Scientist: A tryptophan sits amid the helical site on our target, bacteriophage antitermination protein Q from Enterobacterales.

The target sequence is ERWADAENSAVYALETRSRRRPMPPINDHVFSSCAWRRAVMTLAEHQIAWLRYCYGFDLQFKYQTEICQHVWESYQAYKVGKRLQSKIIKRLVSLVWLAVQETAAKNKNETYKEYAGSALANLMSVDRSTWSRVYAPHWARLKEVAEKMDVEALQLVSTRREEIIYRLELQNATK

The starting minibinder is MRRRRRRRRSAEERAEIFRRFSERYAELMERLQEAKEAGDEEGKERVRDEMEENRSRYYEEVGR

Computed backbone of the complex, before any changes:
Amino acid sequence: ERWADAENSAVYALETRSRRRPMPPINDHVFSSCAWRRAVMTLAEHQIAWLRYCYGFDLQFKYQTEICQHVWESYQAYKVGKRLQSKIIKRLVSLVWLAVQETAAKNKNETYKEYAGSALANLMSVDRSTWSRVYAPHWARLKEVAEKMDVEALQLVSTRREEIIYRLELQNATK
Amino acid sequence: MRRRRRRRRSAEERAEIFRRFSERYAELMERLQEAKEAGDEEGKERVRDEMEENRSRYYEEVGR
């Protein structure tokens, strides 16, 4: 039986909507383009997960986990040497999940909307001022990391796809 | 049948559900990184299973 929460959480909890289709993209990945599928499989594990999750409409939990781990690791590499309280770090880790969901929704949906700062403050159980002062800069950086991952994955898969197509065209030319 | 008339969760209730999810999620992310650094593939798989369970529990709780 499907659960629906009608008002406040549904507006701000995009991941609930995105997790209603765990299987159909797998069938779609049988792949109007053989070259696309082969190109995706040549990439790093997090890039494969991202492209399948974001553009292959495959909403499996394992892809989200792989993506979020990569984004968090990448964010830690960008973190300036300021030490943060454990409570803040724990909240930032959960923001990774939301940032990945927002970035994916932005790329999938014509009617995409961003999380409102007031909604994020409420989810973090902090007032709006604390959100803006403490968390919002980190939130912006997490989204930048996710967007960089998207651009890099798309650029690399495009290059690999062109190489595969070129090789297939050579094979057909020798027949 | 879906029950439209049951009490809807308040914003405070949803934030508390998210807080519990977030606390567990952060613990699991740390364990996942530790297993990765140790080369512990079985440990990584166990942590991934726990993360999936945590997310499923969150969706179930927030949807009530």

Colleague: That is the target's W97, flanked by hydrophobic F61 and V93, with acidic E66 and E73 also in the site. The structures and binding effects here, however believable, are computed rather than measured.

Scientist: Binder K36 and R48 form salt bridges with target E73 and E66. Would K36→V with R48→L tighten or loosen the grip?

Colleague: Loosen it greatly, by prediction. No reliable pose emerges, plausibly because neither hydrophobic replacement can pair with a glutamate.

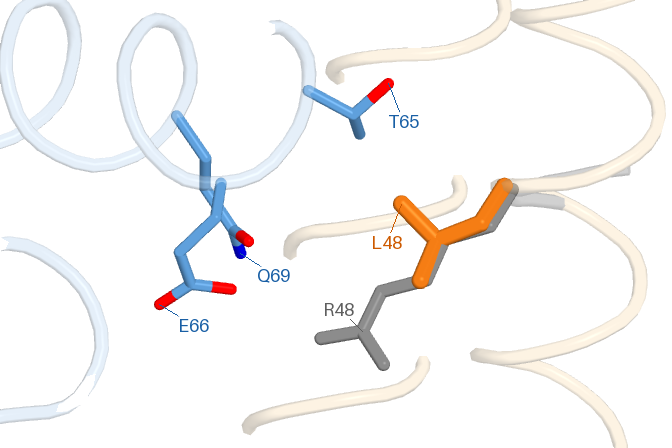
R48→L overlaid on the parent pose near T65, E66 and Q69, with the old side chain gray, the new orange and target residues blue. The close-ups each come from a single predicted structure, whose polar contacts are dashed; a bond that most other predictions lack is treated as absent in the text.

Scientist: Binder A11 grazes target N122, and A26 rests against K90 and V93. Should I expect A11→S with A26→G to boost binding?

Colleague: No, expect a steep decline. The binder shifts, S11 grazes target E15, and G26 scarcely reaches V93. Glycine may cost both packing and helix stability.

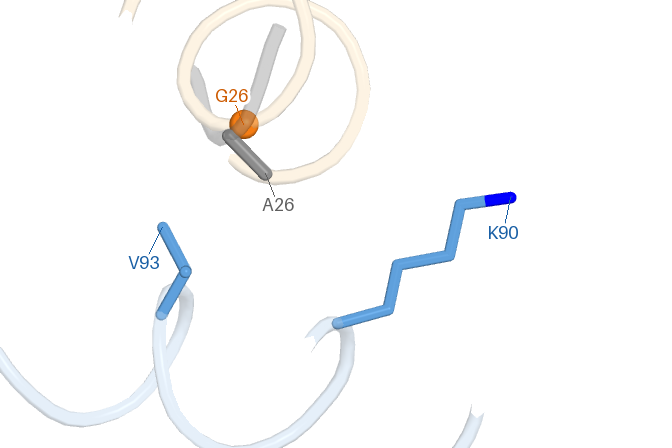
A26→G beside target K90 and V93.

Scientist: Binder R6 and R14 have no steady contacts. Does R6→Y with R14→L compromise recognition?

Colleague: Yes, predicted recognition suffers. The new leucine meets target A13 in a shifted pose, but the contacts don't explain the decline.

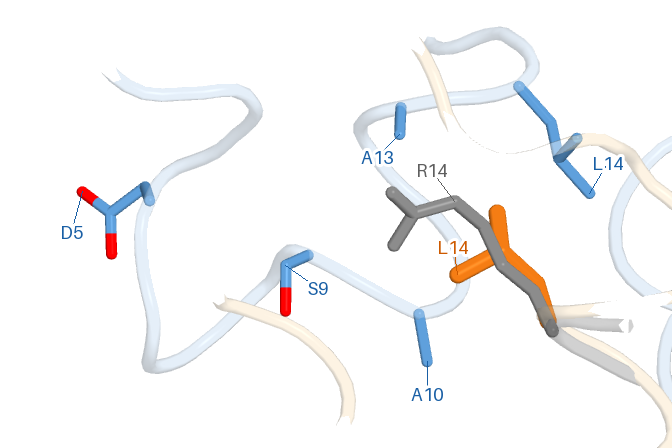
R14→L near target A10 and A13.

Scientist: Binder E23 has no steady partner, while L32 leans on target Q69. Would E23→K with L32→H tighten the grip?

Colleague: Loosen it, in the model. H32 hydrogen-bonds to Q69, but the pose moves and binder Y25 leaves target S94. The added bond apparently doesn't compensate.

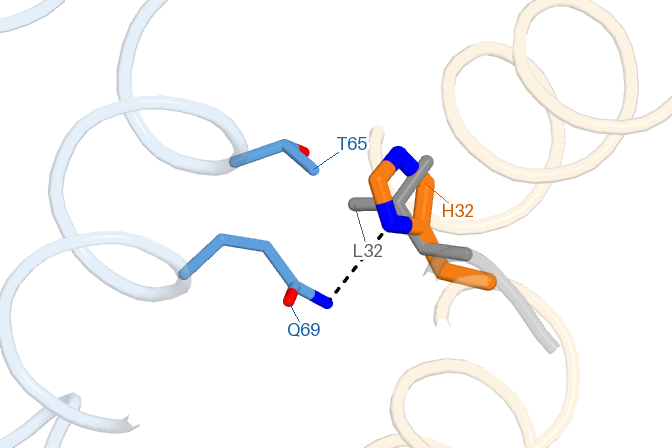
L32→H beside target T65 and Q69.

Scientist: Binder R2, in a loop, has no lasting contact, and Y58 lies against target W97. Should I expect a boost from R2→M with Y58→F?

Colleague: No, expect a sharp decline, with no dependable pose. The tyrosine's hydroxyl may matter, though this mutant doesn't isolate it.

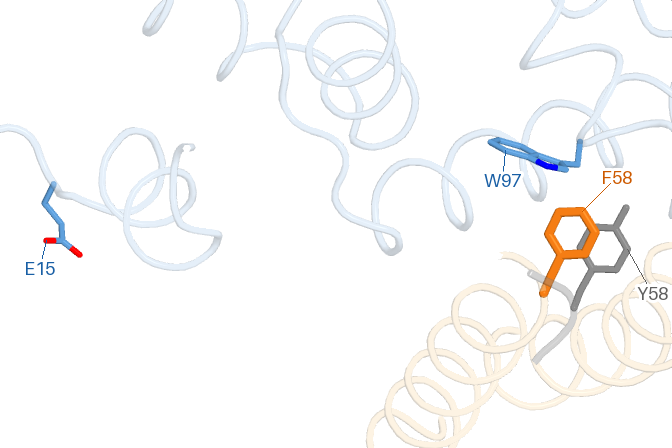
Y58→F with target E15 and W97.

Scientist: Binder A15 skims target N122, L123 and S125, and F21 touches W97. Does A15→Y with F21→V compromise recognition?

Colleague: Yes, severely, according to the prediction, which finds no convincing pose. Valine may fall short of W97, or tyrosine may crowd alanine's spot.

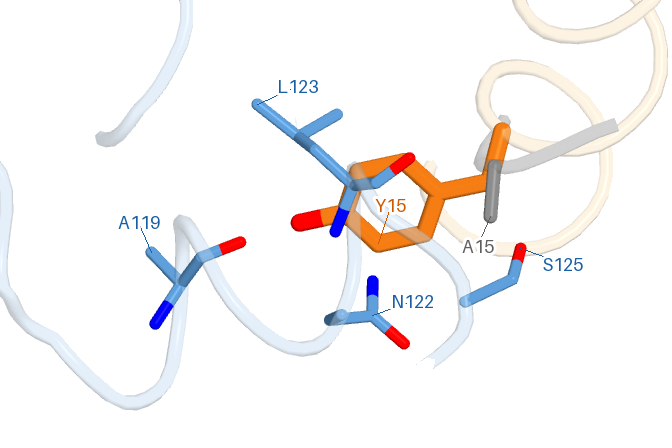
A15→Y overlaid on the parent pose near target N122, L123 and S125.

Scientist: Neither R14 nor V47 of the binder steadily touches the target. What would R14→Q with V47→T do to the grip?

Colleague: Likely loosen it. The pose shifts and Q14 brushes target A13 and L123, which offers no clear explanation.

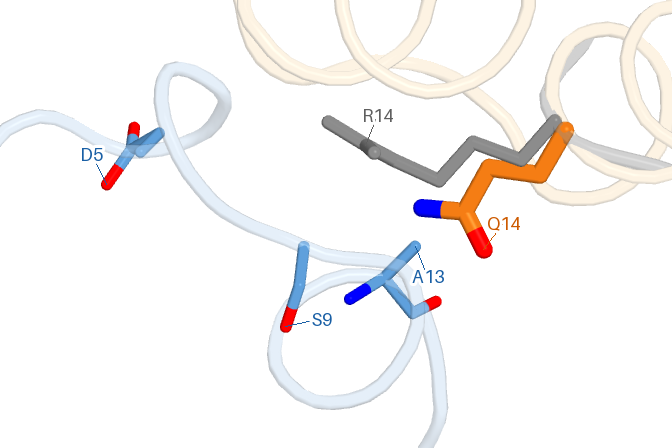
R14→Q near target S9 and A13.

Scientist: Binder R8 has no steady contact. R55 lies against target F61, Q64 and W97, hydrogen-bonding to T65 and the F61 backbone. Should I expect R8→P with R55→Y to boost binding?

Colleague: Yes, a boost is likely, and this mutant becomes the parent sequence. Y55 drops those hydrogen bonds but nestles against F61 and W97. A ring may suit these aromatic neighbours, though the loop proline, without steady contacts, could also contribute.

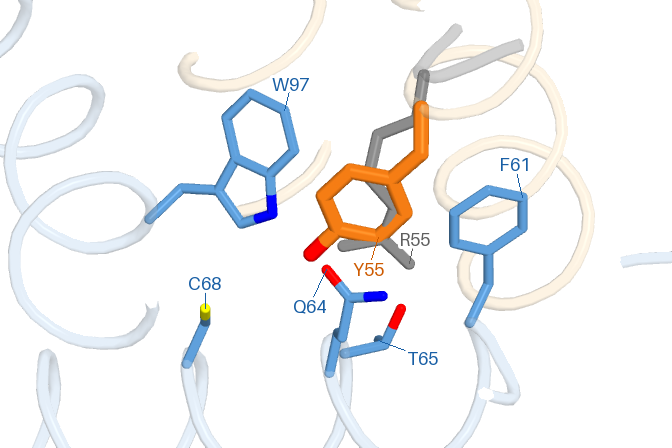
R55→Y among target F61, Q64, T65 and W97.

Scientist: In this parent sequence, K36 pairs with target E73, while R48 pairs with E66 and hydrogen-bonds to Q69. Does K36→R with R48→Q compromise recognition?

Colleague: Yes, in the prediction. R36 turns to E66 and Q69, while Q48 only brushes T65. One positive charge probably cannot serve both glutamates.

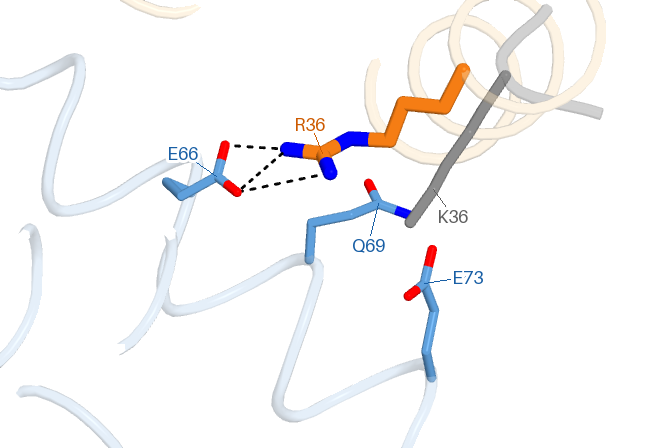
K36→R with target E66, Q69 and E73.

Scientist: Binder A11 now makes a backbone hydrogen bond to target N122. Would A11→D with K36→R, replacing E73's partner, tighten the grip?

Colleague: Loosen it considerably, as modelled. R36 keeps the E73 bridge, but D11 merely grazes N122, and binder Y25 and M29 lose target W97 and C68. That lost packing may be the cost.

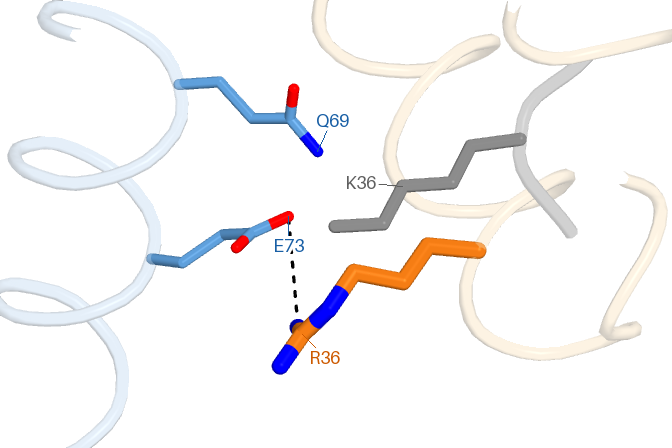
K36→R beside target Q69 and E73.

Scientist: Binder Y25 covers target V93 and W97, and Y59 covers F61 and W97. Should I expect Y25→K with Y59→K to boost binding?

Colleague: No, expect a large decline. No credible pose remains, presumably because charged, flexible lysines replace rings poorly on this hydrophobic patch.

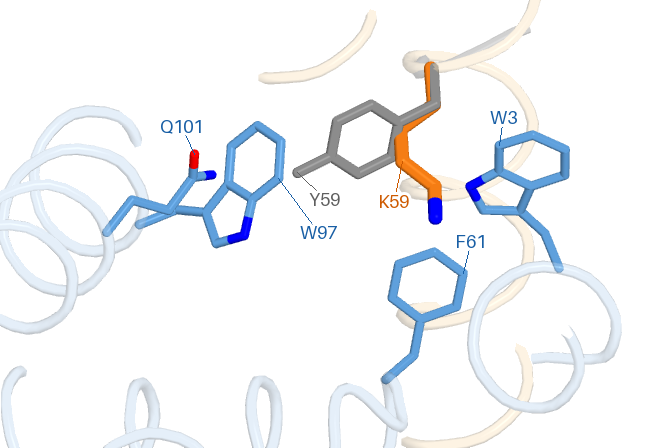
Y59→K overlaid on the parent pose near target F61 and W97.

Scientist: Does R48→S with Y59→R, changing the binder's partners for E66 and for F61 and W97, compromise recognition?

Colleague: Yes, predicted recognition falls steeply. S48 skims target F61 and T65, R59 skims D5, and the shifted binder's Y58 leaves W97. The salt bridge and aromatic packing may both be missed.

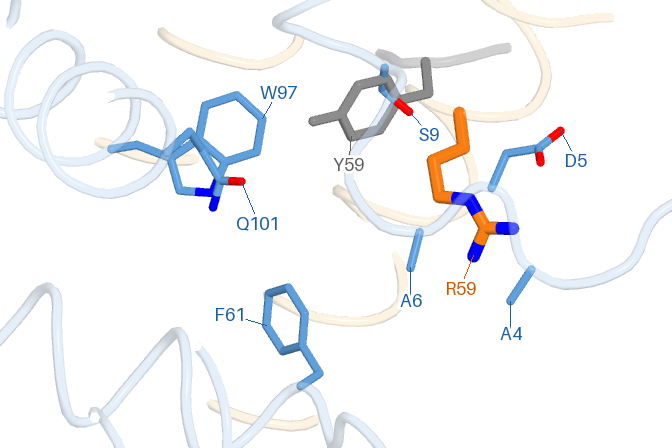
Y59→R with target D5, F61 and W97.

Scientist: Binder S56 just reaches target F61, which Y59 also contacts. Would S56→A with Y59→M tighten or loosen the grip?

Colleague: Loosen it markedly, by prediction. The pose moves, A56 has no steady partner, M59 meets target A10, and binder Y58 again loses W97. Hydrophobicity alone seems insufficient at 59.

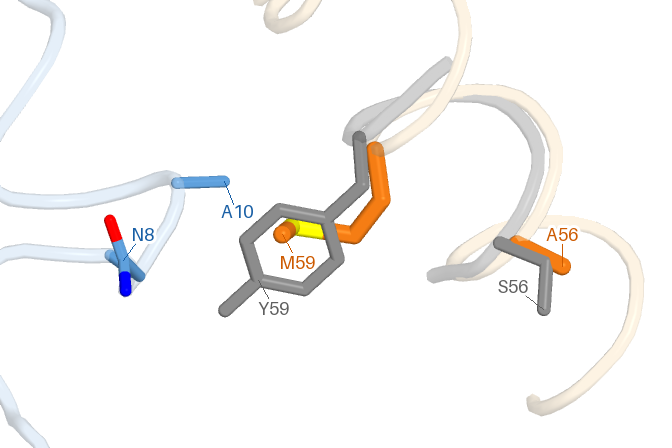
Y59→M and S56→A near target N8 and A10, with the old binder overlaid on the new pose.

Scientist: Binder A15 sits against target N122, and Y58 against W97. Should I expect a boost from A15→M with Y58→N?

Colleague: No, expect a major decline, without a trustworthy pose. Asparagine offers W97 no ring, and methionine may be too bulky at 15.

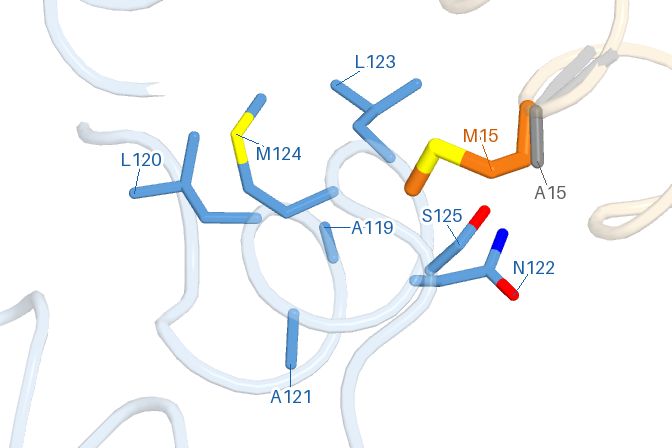
A15→M overlaid on the parent pose near target N122, L123 and M124.

Scientist: Take binder A11, backbone-bonded to target N122, and Y25, against V93 and W97. Does A11→R with Y25→F compromise recognition?

Colleague: No, predicted recognition improves, making this the parent sequence. R11 has no steady contact, F25 lies against target C68 and W97, and binder Y55 gains a hydrogen bond to the T65 backbone. Shedding the hydroxyl may let the ring settle better, though either substitution could be responsible.

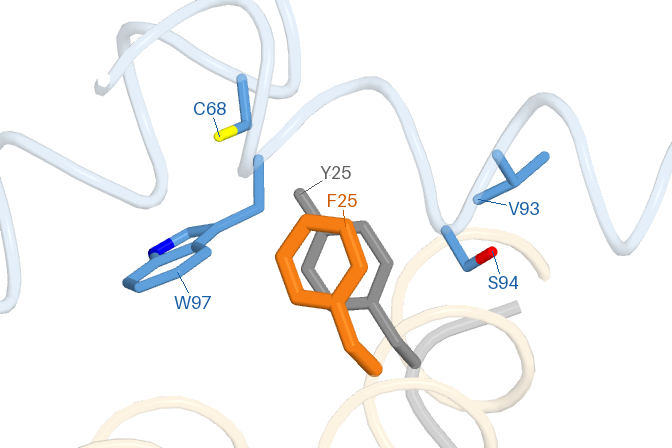
Y25→F among target C68, V93, S94 and W97.

Scientist: Binder R48 now engages target T65, E66 and Q69, while the terminal R64 has no steady partner. Would R48→Q with R64→L tighten the grip?

Colleague: Loosen it, in the model. Neither new residue holds a contact, and binder Y55 slips off target Q64 and T65. Neutral glutamine probably cannot anchor the helix at E66.

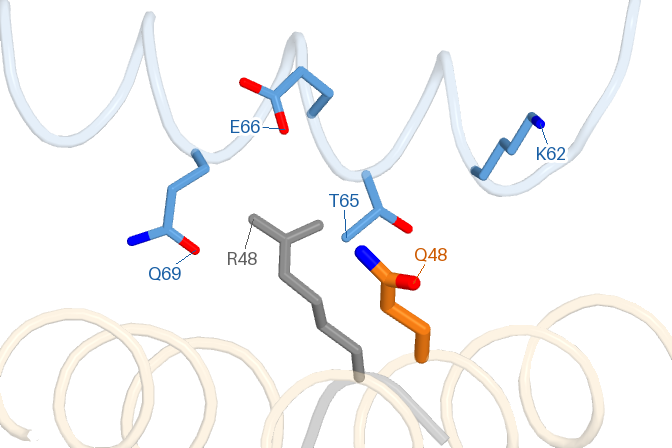
R48→Q near target T65, E66 and Q69.

Scientist: Binder L32 touches target Q69, while Y59 meets F61 and hydrogen-bonds to Q64. Should I expect L32→R with Y59→I to boost binding?

Colleague: No, expect a heavy decline. In a shifted pose, R32 takes target T65 and E66, R48 loses its contacts, and I59 finds no steady partner. The arginines may compete, and isoleucine seems a poor stand-in for the ring.

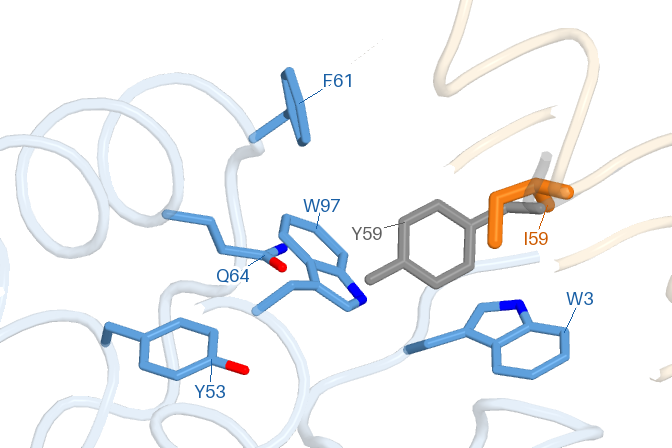
Y59→I with target F61, Q64 and W97.

Scientist: Which design comes out best?

Colleague: The one carrying R8→P, A11→R, Y25→F and R55→Y, predicted to bind far better than the start, with a confidently modelled interface.

Its sequence is MRRRRRRPRSREERAEIFRRFSERFAELMERLQEAKEAGDEEGKERVRDEMEENYSRYYEEVGR

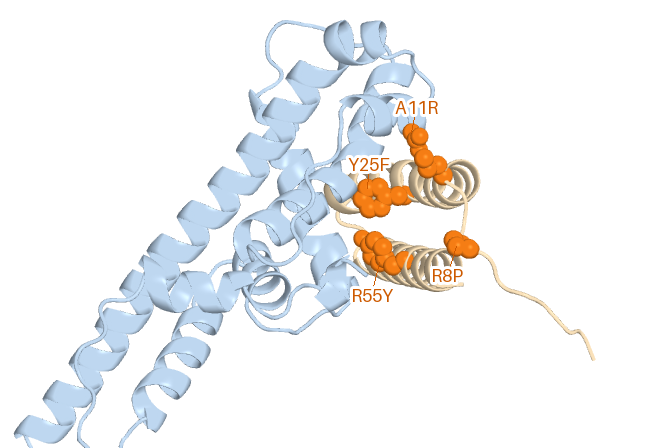
The final complex, with the target pale blue, the binder pale orange and side chains that differ from the start as orange spheres.

Scientist: So what does this target want?

Colleague: The predictions favor aromatic rings around its W97 and F61: binder F18, F21, F25 and Y58 against the tryptophan, Y55 and Y59 against the phenylalanine. Beside them, binder A26, M29 and L32 supply nonpolar contact along target V93, C68, W72 and Q69. The acidic edge suits two positive partners, R48 for E66 and K36 for E73.

They disfavor replacing those rings with nonaromatic side chains, removing Y58's hydroxyl, neutralizing 48, enlarging 15 or putting glycine at 26. Since the substitutions come in pairs, each individual preference remains an inference.